# Editing a nanobody against a DUF3846 domain-containing protein from Betaproteobacteria

Target sequence: MLATILYPGGKAESQELPDDEGQRLRLLQDLVGGHLEVVPVPGAQYLVAWEGAKGTTHVVNKAATAMAREAESIPPSDYLAGTVLVVPQGALR

Starting nanobody, numbered sequentially rather than by an antibody scheme: QLQLVESGGGLVQAGGSMRLSCAASRNVNDDEVGWHRQAPGKQRELVAKIYLGSTDYADSVKGRFTISRDNTKNTVYLQMNSLKVEDTAVYYCAALNRRSGVRYWGQGTQVTVSS

The two are predicted to dock like this:
Amino acid sequence: MLATILYPGGKAESQELPDDEGQRLRLLQDLVGGHLEVVPVPGAQYLVAWEGAKGTTHVVNKAATAMAREAESIPPSDYLAGTVLVVPQGALR
Amino acid sequence: QLQLVESGGGLVQAGGSMRLSCAASRNVNDDEVGWHRQAPGKQRELVAKIYLGSTDYADSVKGRFTISRDNTKNTVYLQMNSLKVEDTAVYYCAALNRRSGVRYWGQGTQVTVSS
């Protein structure tokens, strides 16, 4: 099971996810920096971000924001910040 | 694997009423479900939440808004009465799984209150 890591600077990389649900959740939390907020996008995927990213370091994630806006998963006035992951929806719960 | 879909938003005159719906793709009775809103240029704020029959409201909406749940339809509602222009915002449904700490967001629905 693969995740895509979208960094705010525009770099992207692949991350293999553990099969164990507990280890997988912990890895996703480590990658984004805290508790998860998720929004749906096409292809049975989620965009996954740290719920505190906007309240601390406000580095907009342009690629993730564009994906969420194109999917109409956030309004045009909203944005995603920090490291954002693209994961299959089966990766959570 | 939780999808939330908000509906019921639109244009309403001040003093009017509107009911928002949040349809969940699965049972959310054990989740904390809340309505949040974001006005232009402002941060998203909690409006109301429900968890296991307990409800809580932001001071700005107490007495005017009521959150409720229909367990048979996996749907959470926000009844908004005595609407004011300052209630204009995009309203989002969110569900927090307290075991995992994962918060799922819906896409939002626009509420516009005209004077």

All structures and binding outcomes described here were computed, and none was measured.

## Trial 1: S100M and V102Y

The edits S100M and V102Y, both in the binder's CDR3 loop, left computed binding about the same. Ser100 had only grazed the target, whereas Met100 rested against target Glu21 and Leu25. Tyr102 kept valine's contacts with target Leu36 and Val38, reached Leu25 and Leu92, and hydrogen-bonded to the Arg93 backbone. The added contacts brought no net benefit, and the starting design remained the baseline.

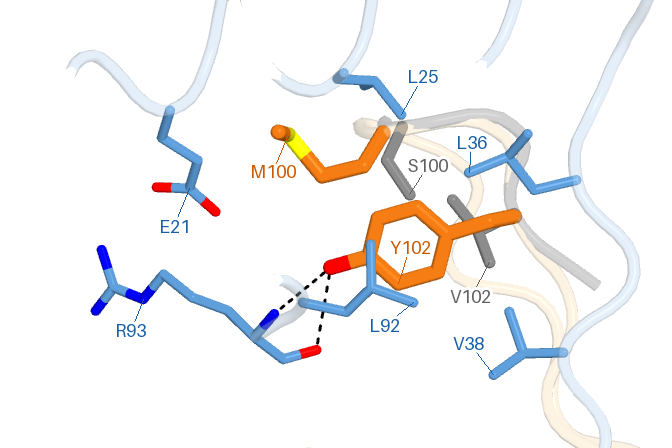
S100M and V102Y beside target Glu21, Leu25, Leu36 and Val38, with old side chains gray, new ones orange and target residues blue. Throughout, dashed lines are the polar contacts of just the one model drawn; the text follows the consensus of the predictions, so the two can differ.

## Trial 2: G101R

With G101R in CDR3, the nanobody was predicted to bind far more tightly. Gly101 had made little contact, but arginine lay against target His35 and formed a salt bridge with target Glu51, which lost its bridge to binder Arg103. A long, positive side chain probably suited this site by covering the histidine while approaching the acid. This design became the baseline.

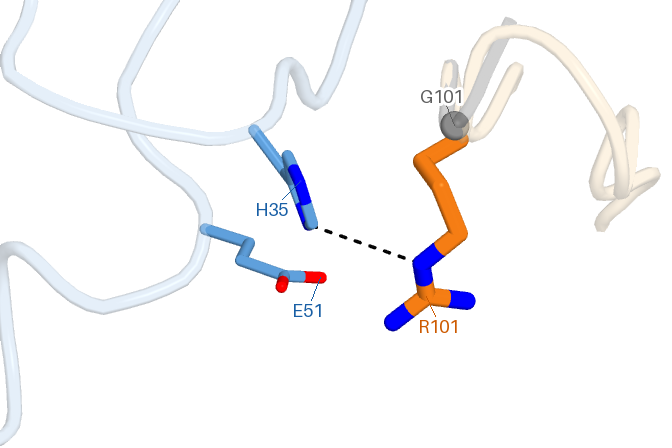
G101R with target His35 and Glu51.

## Trial 3: N97D and Y104W

Together, the CDR3 edits N97D and Y104W were predicted to improve binding. Binder residue 97 had no consistent target contact before or after. Trp104 covered target Val38, Tyr46 and Leu92 as tyrosine had, although tyrosine's hydrogen bond to the Arg93 backbone disappeared. The larger ring may have filled this hydrophobic patch better, but this trial could not separate the edits. Both were carried forward.

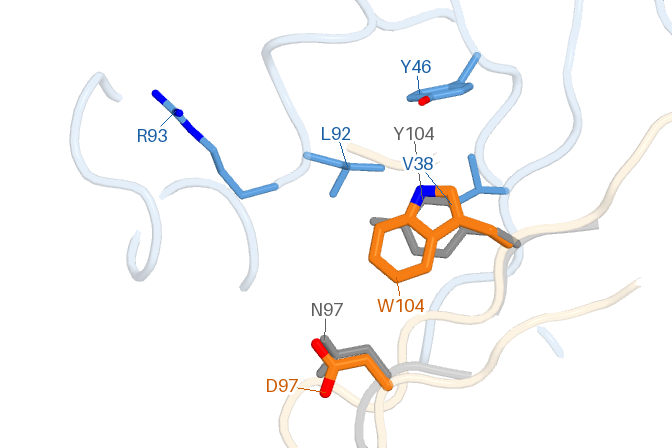
Y104W and N97D, shown with target Val38, Tyr46, Leu92 and Arg93.

## Trial 4: W104Y

Computed binding went down with the reversion W104Y. Tyrosine still met target Val38, Tyr46 and Leu92, and neighboring binder residues even gained contacts. Because binder Asp97 stayed in place, the comparison isolated an advantage for tryptophan, plausibly its broader nonpolar face. The baseline kept Trp104.

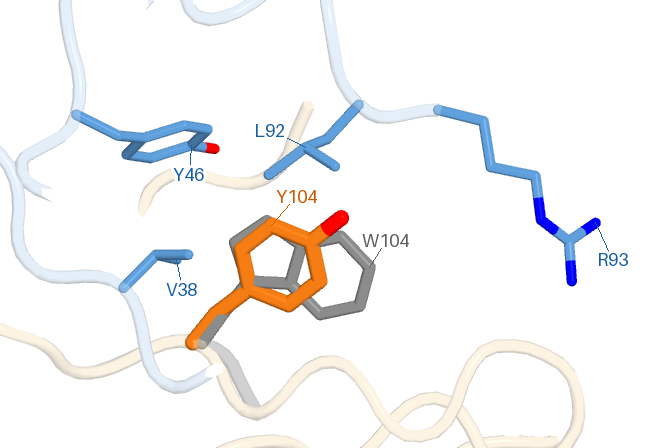
W104Y among target Val38, Tyr46, Leu92 and Arg93.

## Trial 5: S100R, R101H and R103K

The variant carrying S100R, R101H and R103K was predicted to bind more weakly. Arg100 reached target Leu25 and the Arg93 backbone, while His101 stayed against target His35 and added a backbone hydrogen bond to Leu36. Lys103 preserved arginine's backbone pairing with target Leu36 and Val38, but binder Trp105 lost its hydrogen bond to target Glu37. That loss, or reduced positive charge at 101, may have contributed. None of the edits was kept.

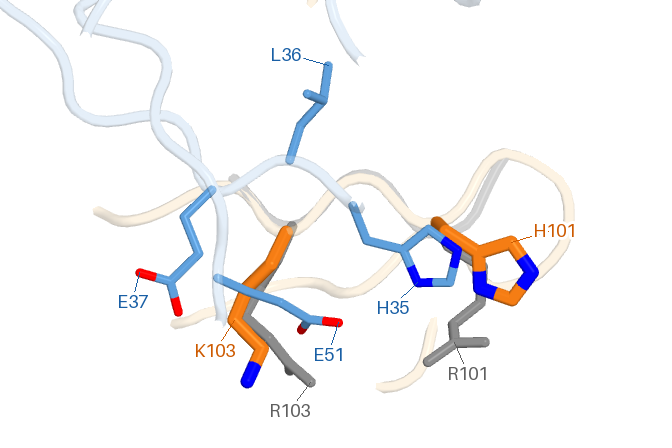
R103K and R101H near target His35, Leu36, Glu37 and Glu51.

## Trial 6: S100T, R103F and W104Y

Combining S100T, R103F and W104Y was predicted to destabilize the complex severely. In the baseline, binder Arg103 paired with the target strand at Leu36 and Val38, and Trp104 covered the adjoining patch. The variant could not be placed reliably, so its contacts were unknown and no single edit could be blamed. The baseline stood.

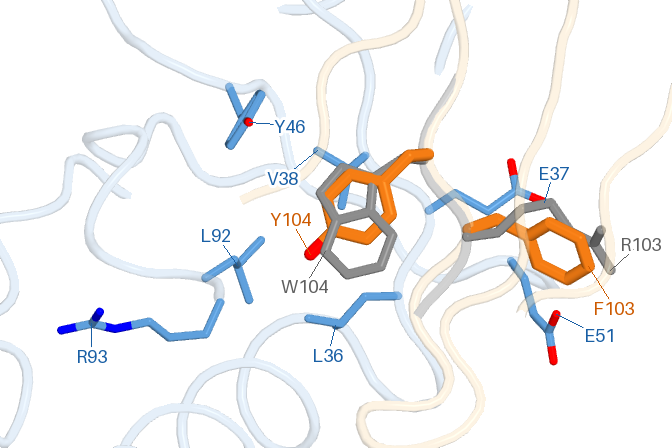
R103F and W104Y laid onto the baseline pose, near target Glu37, Val38, Tyr46 and Glu51.

## Trial 7: R101G and W104Y

Computed binding fell sharply with the reversions R101G and W104Y. Glycine gave up arginine's packing against target His35, and Tyr104 retained target Val38 and Tyr46 but lost Leu92. Both exchanges had been examined singly, and those comparisons suggested that each contributed. Neither reversion was adopted.

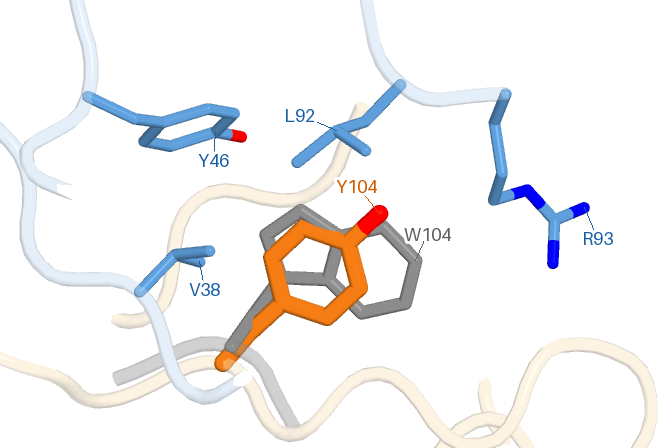
W104Y against target Val38, Tyr46, Leu92 and Arg93.

## Trial 8: R103I

On its own, R103I was predicted to impair binding greatly. Arg103 had hydrogen-bonded through its backbone to target Leu36 and Val38, and in principle isoleucine could have done the same, yet no dependable binding arrangement emerged. The side chain therefore seemed to matter, perhaps through its charge near target Glu37 and Glu51. Arg103 was retained.

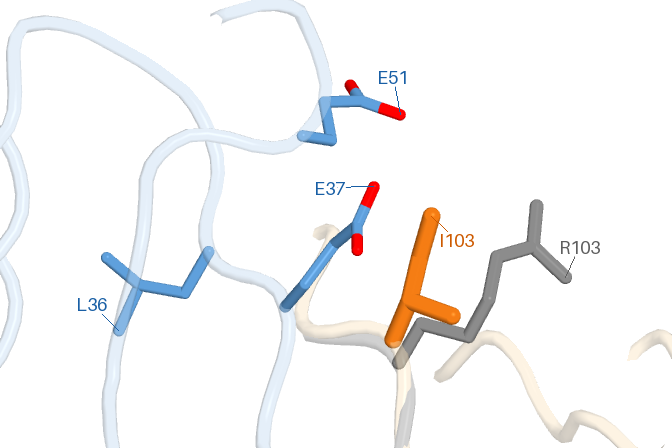
R103I beside target Leu36, Glu37 and Glu51.

## Trial 9: R101L

The R101L variant was predicted to bind far worse. Like arginine, leucine leaned on target His35, and binder Arg103 regained its salt bridge with target Glu51, while binder Gln107 lost contact with target Pro40. Touching the histidine was apparently insufficient without a positive charge at 101. The edit was discarded.

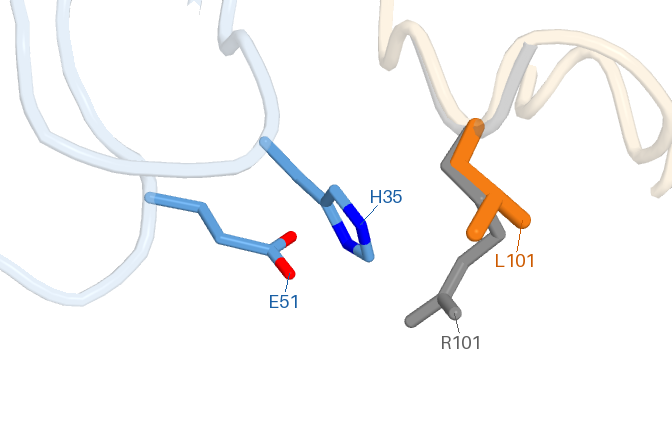
R101L with target His35 and Glu51.

## Trial 10: R103D

Reversing a charge with R103D sent computed binding steeply down. Where arginine had paired with the target strand, the aspartate variant had no trustworthy placement. Repulsion from target Glu37 and Glu51 was plausible, although the isoleucine result suggested that losing arginine was damaging in itself. The baseline was unchanged.

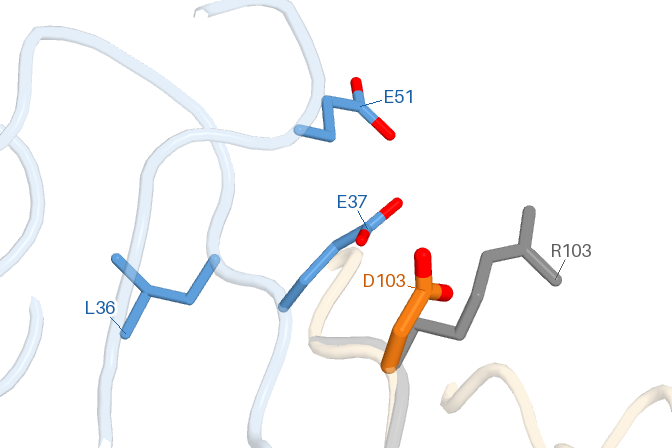
R103D superimposed on the baseline pose, with target Leu36, Glu37 and Glu51.

## Trial 11: S100H

The single edit S100H was predicted to weaken binding markedly. Ser100 had only brushed target Leu25 and Gln29, and the histidine variant could not be positioned with confidence. The contacts offered no explanation, nor did size alone, since variants with methionine or arginine here had kept a defined interface. Serine stayed.

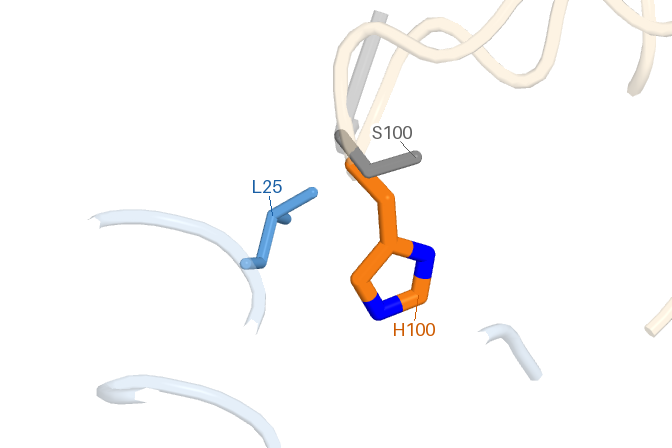
S100H near target Leu25.

## Trial 12: R101E

With R101E, the nanobody was predicted to bind much more weakly. Glutamate maintained the contact with target His35 but put a negative charge near target Glu51, a likely mismatch. Farther away, binder Leu2 and Gln3 lost hydrogen bonds to target Tyr46 and Gln89, respectively. The edit was not carried forward.

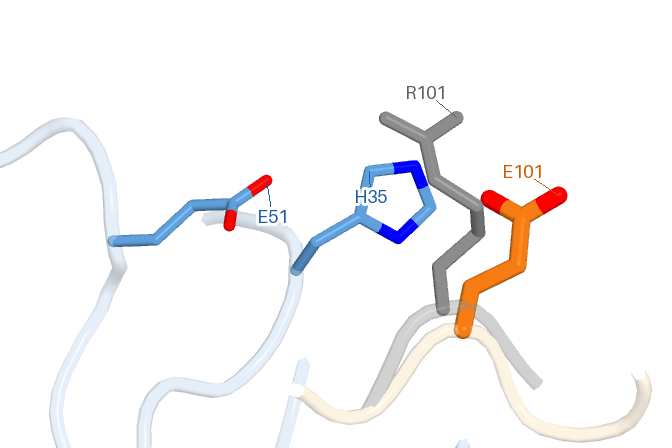
R101E beside target His35 and Glu51.

## Trial 13: D31Y, Y51R and R101K

Computed binding went up when D31Y, Y51R and R101K were made together. Binder positions 31 in CDR1 and 51 in CDR2 had no persistent target contact in either form. Lys101 preserved both the positive charge and the packing against target His35. Elsewhere, binder Arg26 gained a hydrogen bond to the target Arg93 backbone, and binder Arg103 formed a salt bridge with target Glu37. The binder's more positive net charge may have suited this acidic surface, but no edit was isolated. All three entered the baseline.

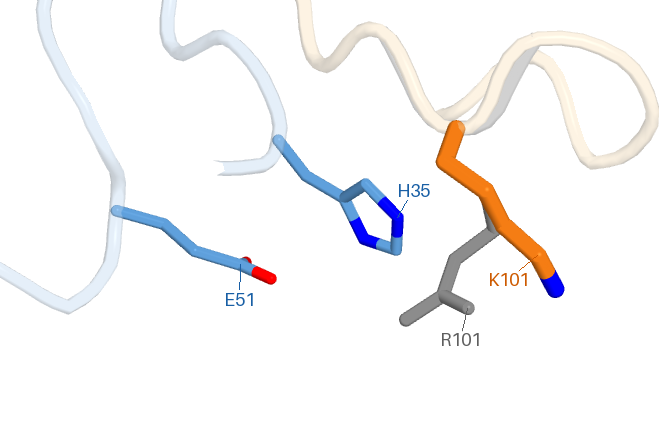
R101K with target His35 and Glu51.

## Trial 14: R99Y, S100Y and W104Y

Introducing R99Y, S100Y and W104Y was predicted to impair binding severely. Binder Arg99 and Ser100 had made little direct contact, whereas Trp104 had lain against target Val38, Tyr46, Leu92 and Arg93. The modelled complex was too uncertain to reveal what the tyrosines did, although W104Y had already been unfavorable alone. The baseline stood.

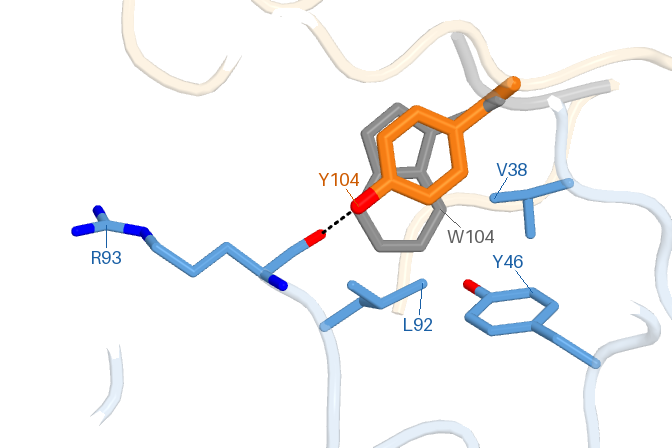
W104Y with target Val38, Tyr46, Leu92 and Arg93.

## Trial 15: R26Y, R103E and W104V

The combination of R26Y, R103E and W104V was predicted to bind far worse. It replaced the arginine bonded to the target Arg93 backbone, reversed the charge paired with target Glu37, and shrank the side chain covering the hydrophobic patch. Any of these could have hurt, and no reliable structure was available to distinguish them. The edits were dropped.

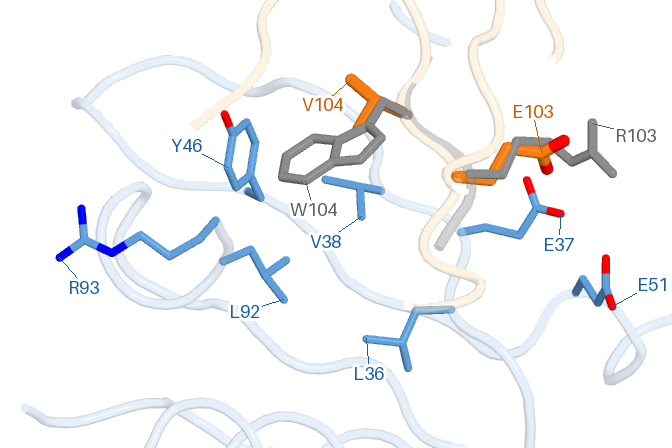
R103E and W104V overlaid on the baseline pose, near target Glu37, Val38, Tyr46 and Leu92.

## Trial 16: V102A

Shortening a CDR3 side chain with V102A lowered computed binding. Valine had nestled against target Leu36, which alanine scarcely reached, so the loss of nonpolar packing was a likely cause. Binder Gln38 also lost its contact with target Pro75 and its hydrogen bond to target Asp78. Val102 was kept.

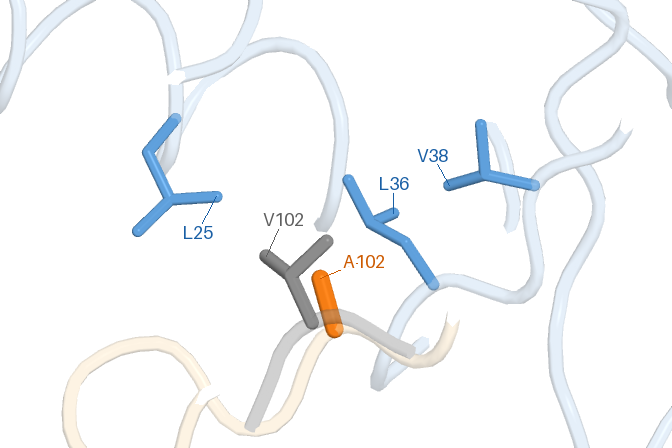
V102A among target Leu25, Leu36 and Val38.

## The final design and what the target favored

The best design came from trial 13 and differed from the start by D31Y, Y51R, N97D, G101K and Y104W. It was predicted to bind far better than the starting nanobody, with a confidently modelled interface.

Final sequence: QLQLVESGGGLVQAGGSMRLSCAASRNVNDYEVGWHRQAPGKQRELVAKIRLGSTDYADSVKGRFTISRDNTKNTVYLQMNSLKVEDTAVYYCAALDRRSKVRWWGQGTQVTVSS

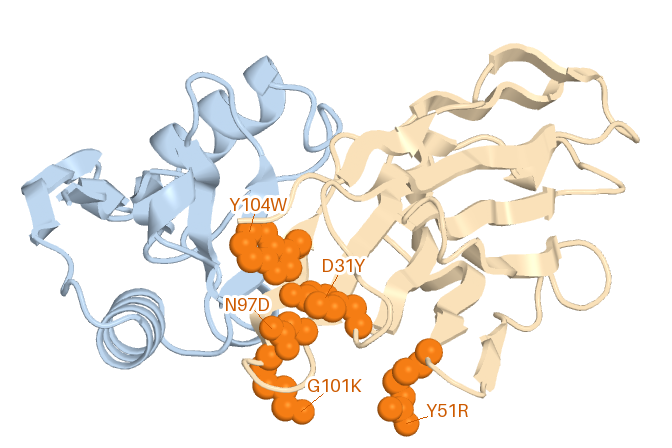
The whole final complex, with the target pale blue, the binder pale orange and side chains that differ from the start as orange spheres.

The predictions favored a binder whose residues 101 to 105 ran along the target strand from Leu36 to Val38, with Arg103 and Trp105 providing backbone hydrogen bonds. Framework residues, including the binder's N terminus, Gln38 and Gln107, extended the interface but were never edited.

The preferred side chains were a long, positive one at 101, beside target His35 and near Glu51; valine rather than alanine at 102, against target Leu36; arginine at 103, by target Glu37; and tryptophan rather than tyrosine at 104, over target Val38, Tyr46 and Leu92. The predictions argued against glycine, leucine or glutamate at 101, isoleucine or aspartate at 103, and histidine at 100. The edits at binder positions 31, 51 and 97 were never tested alone, so their individual value remained unknown.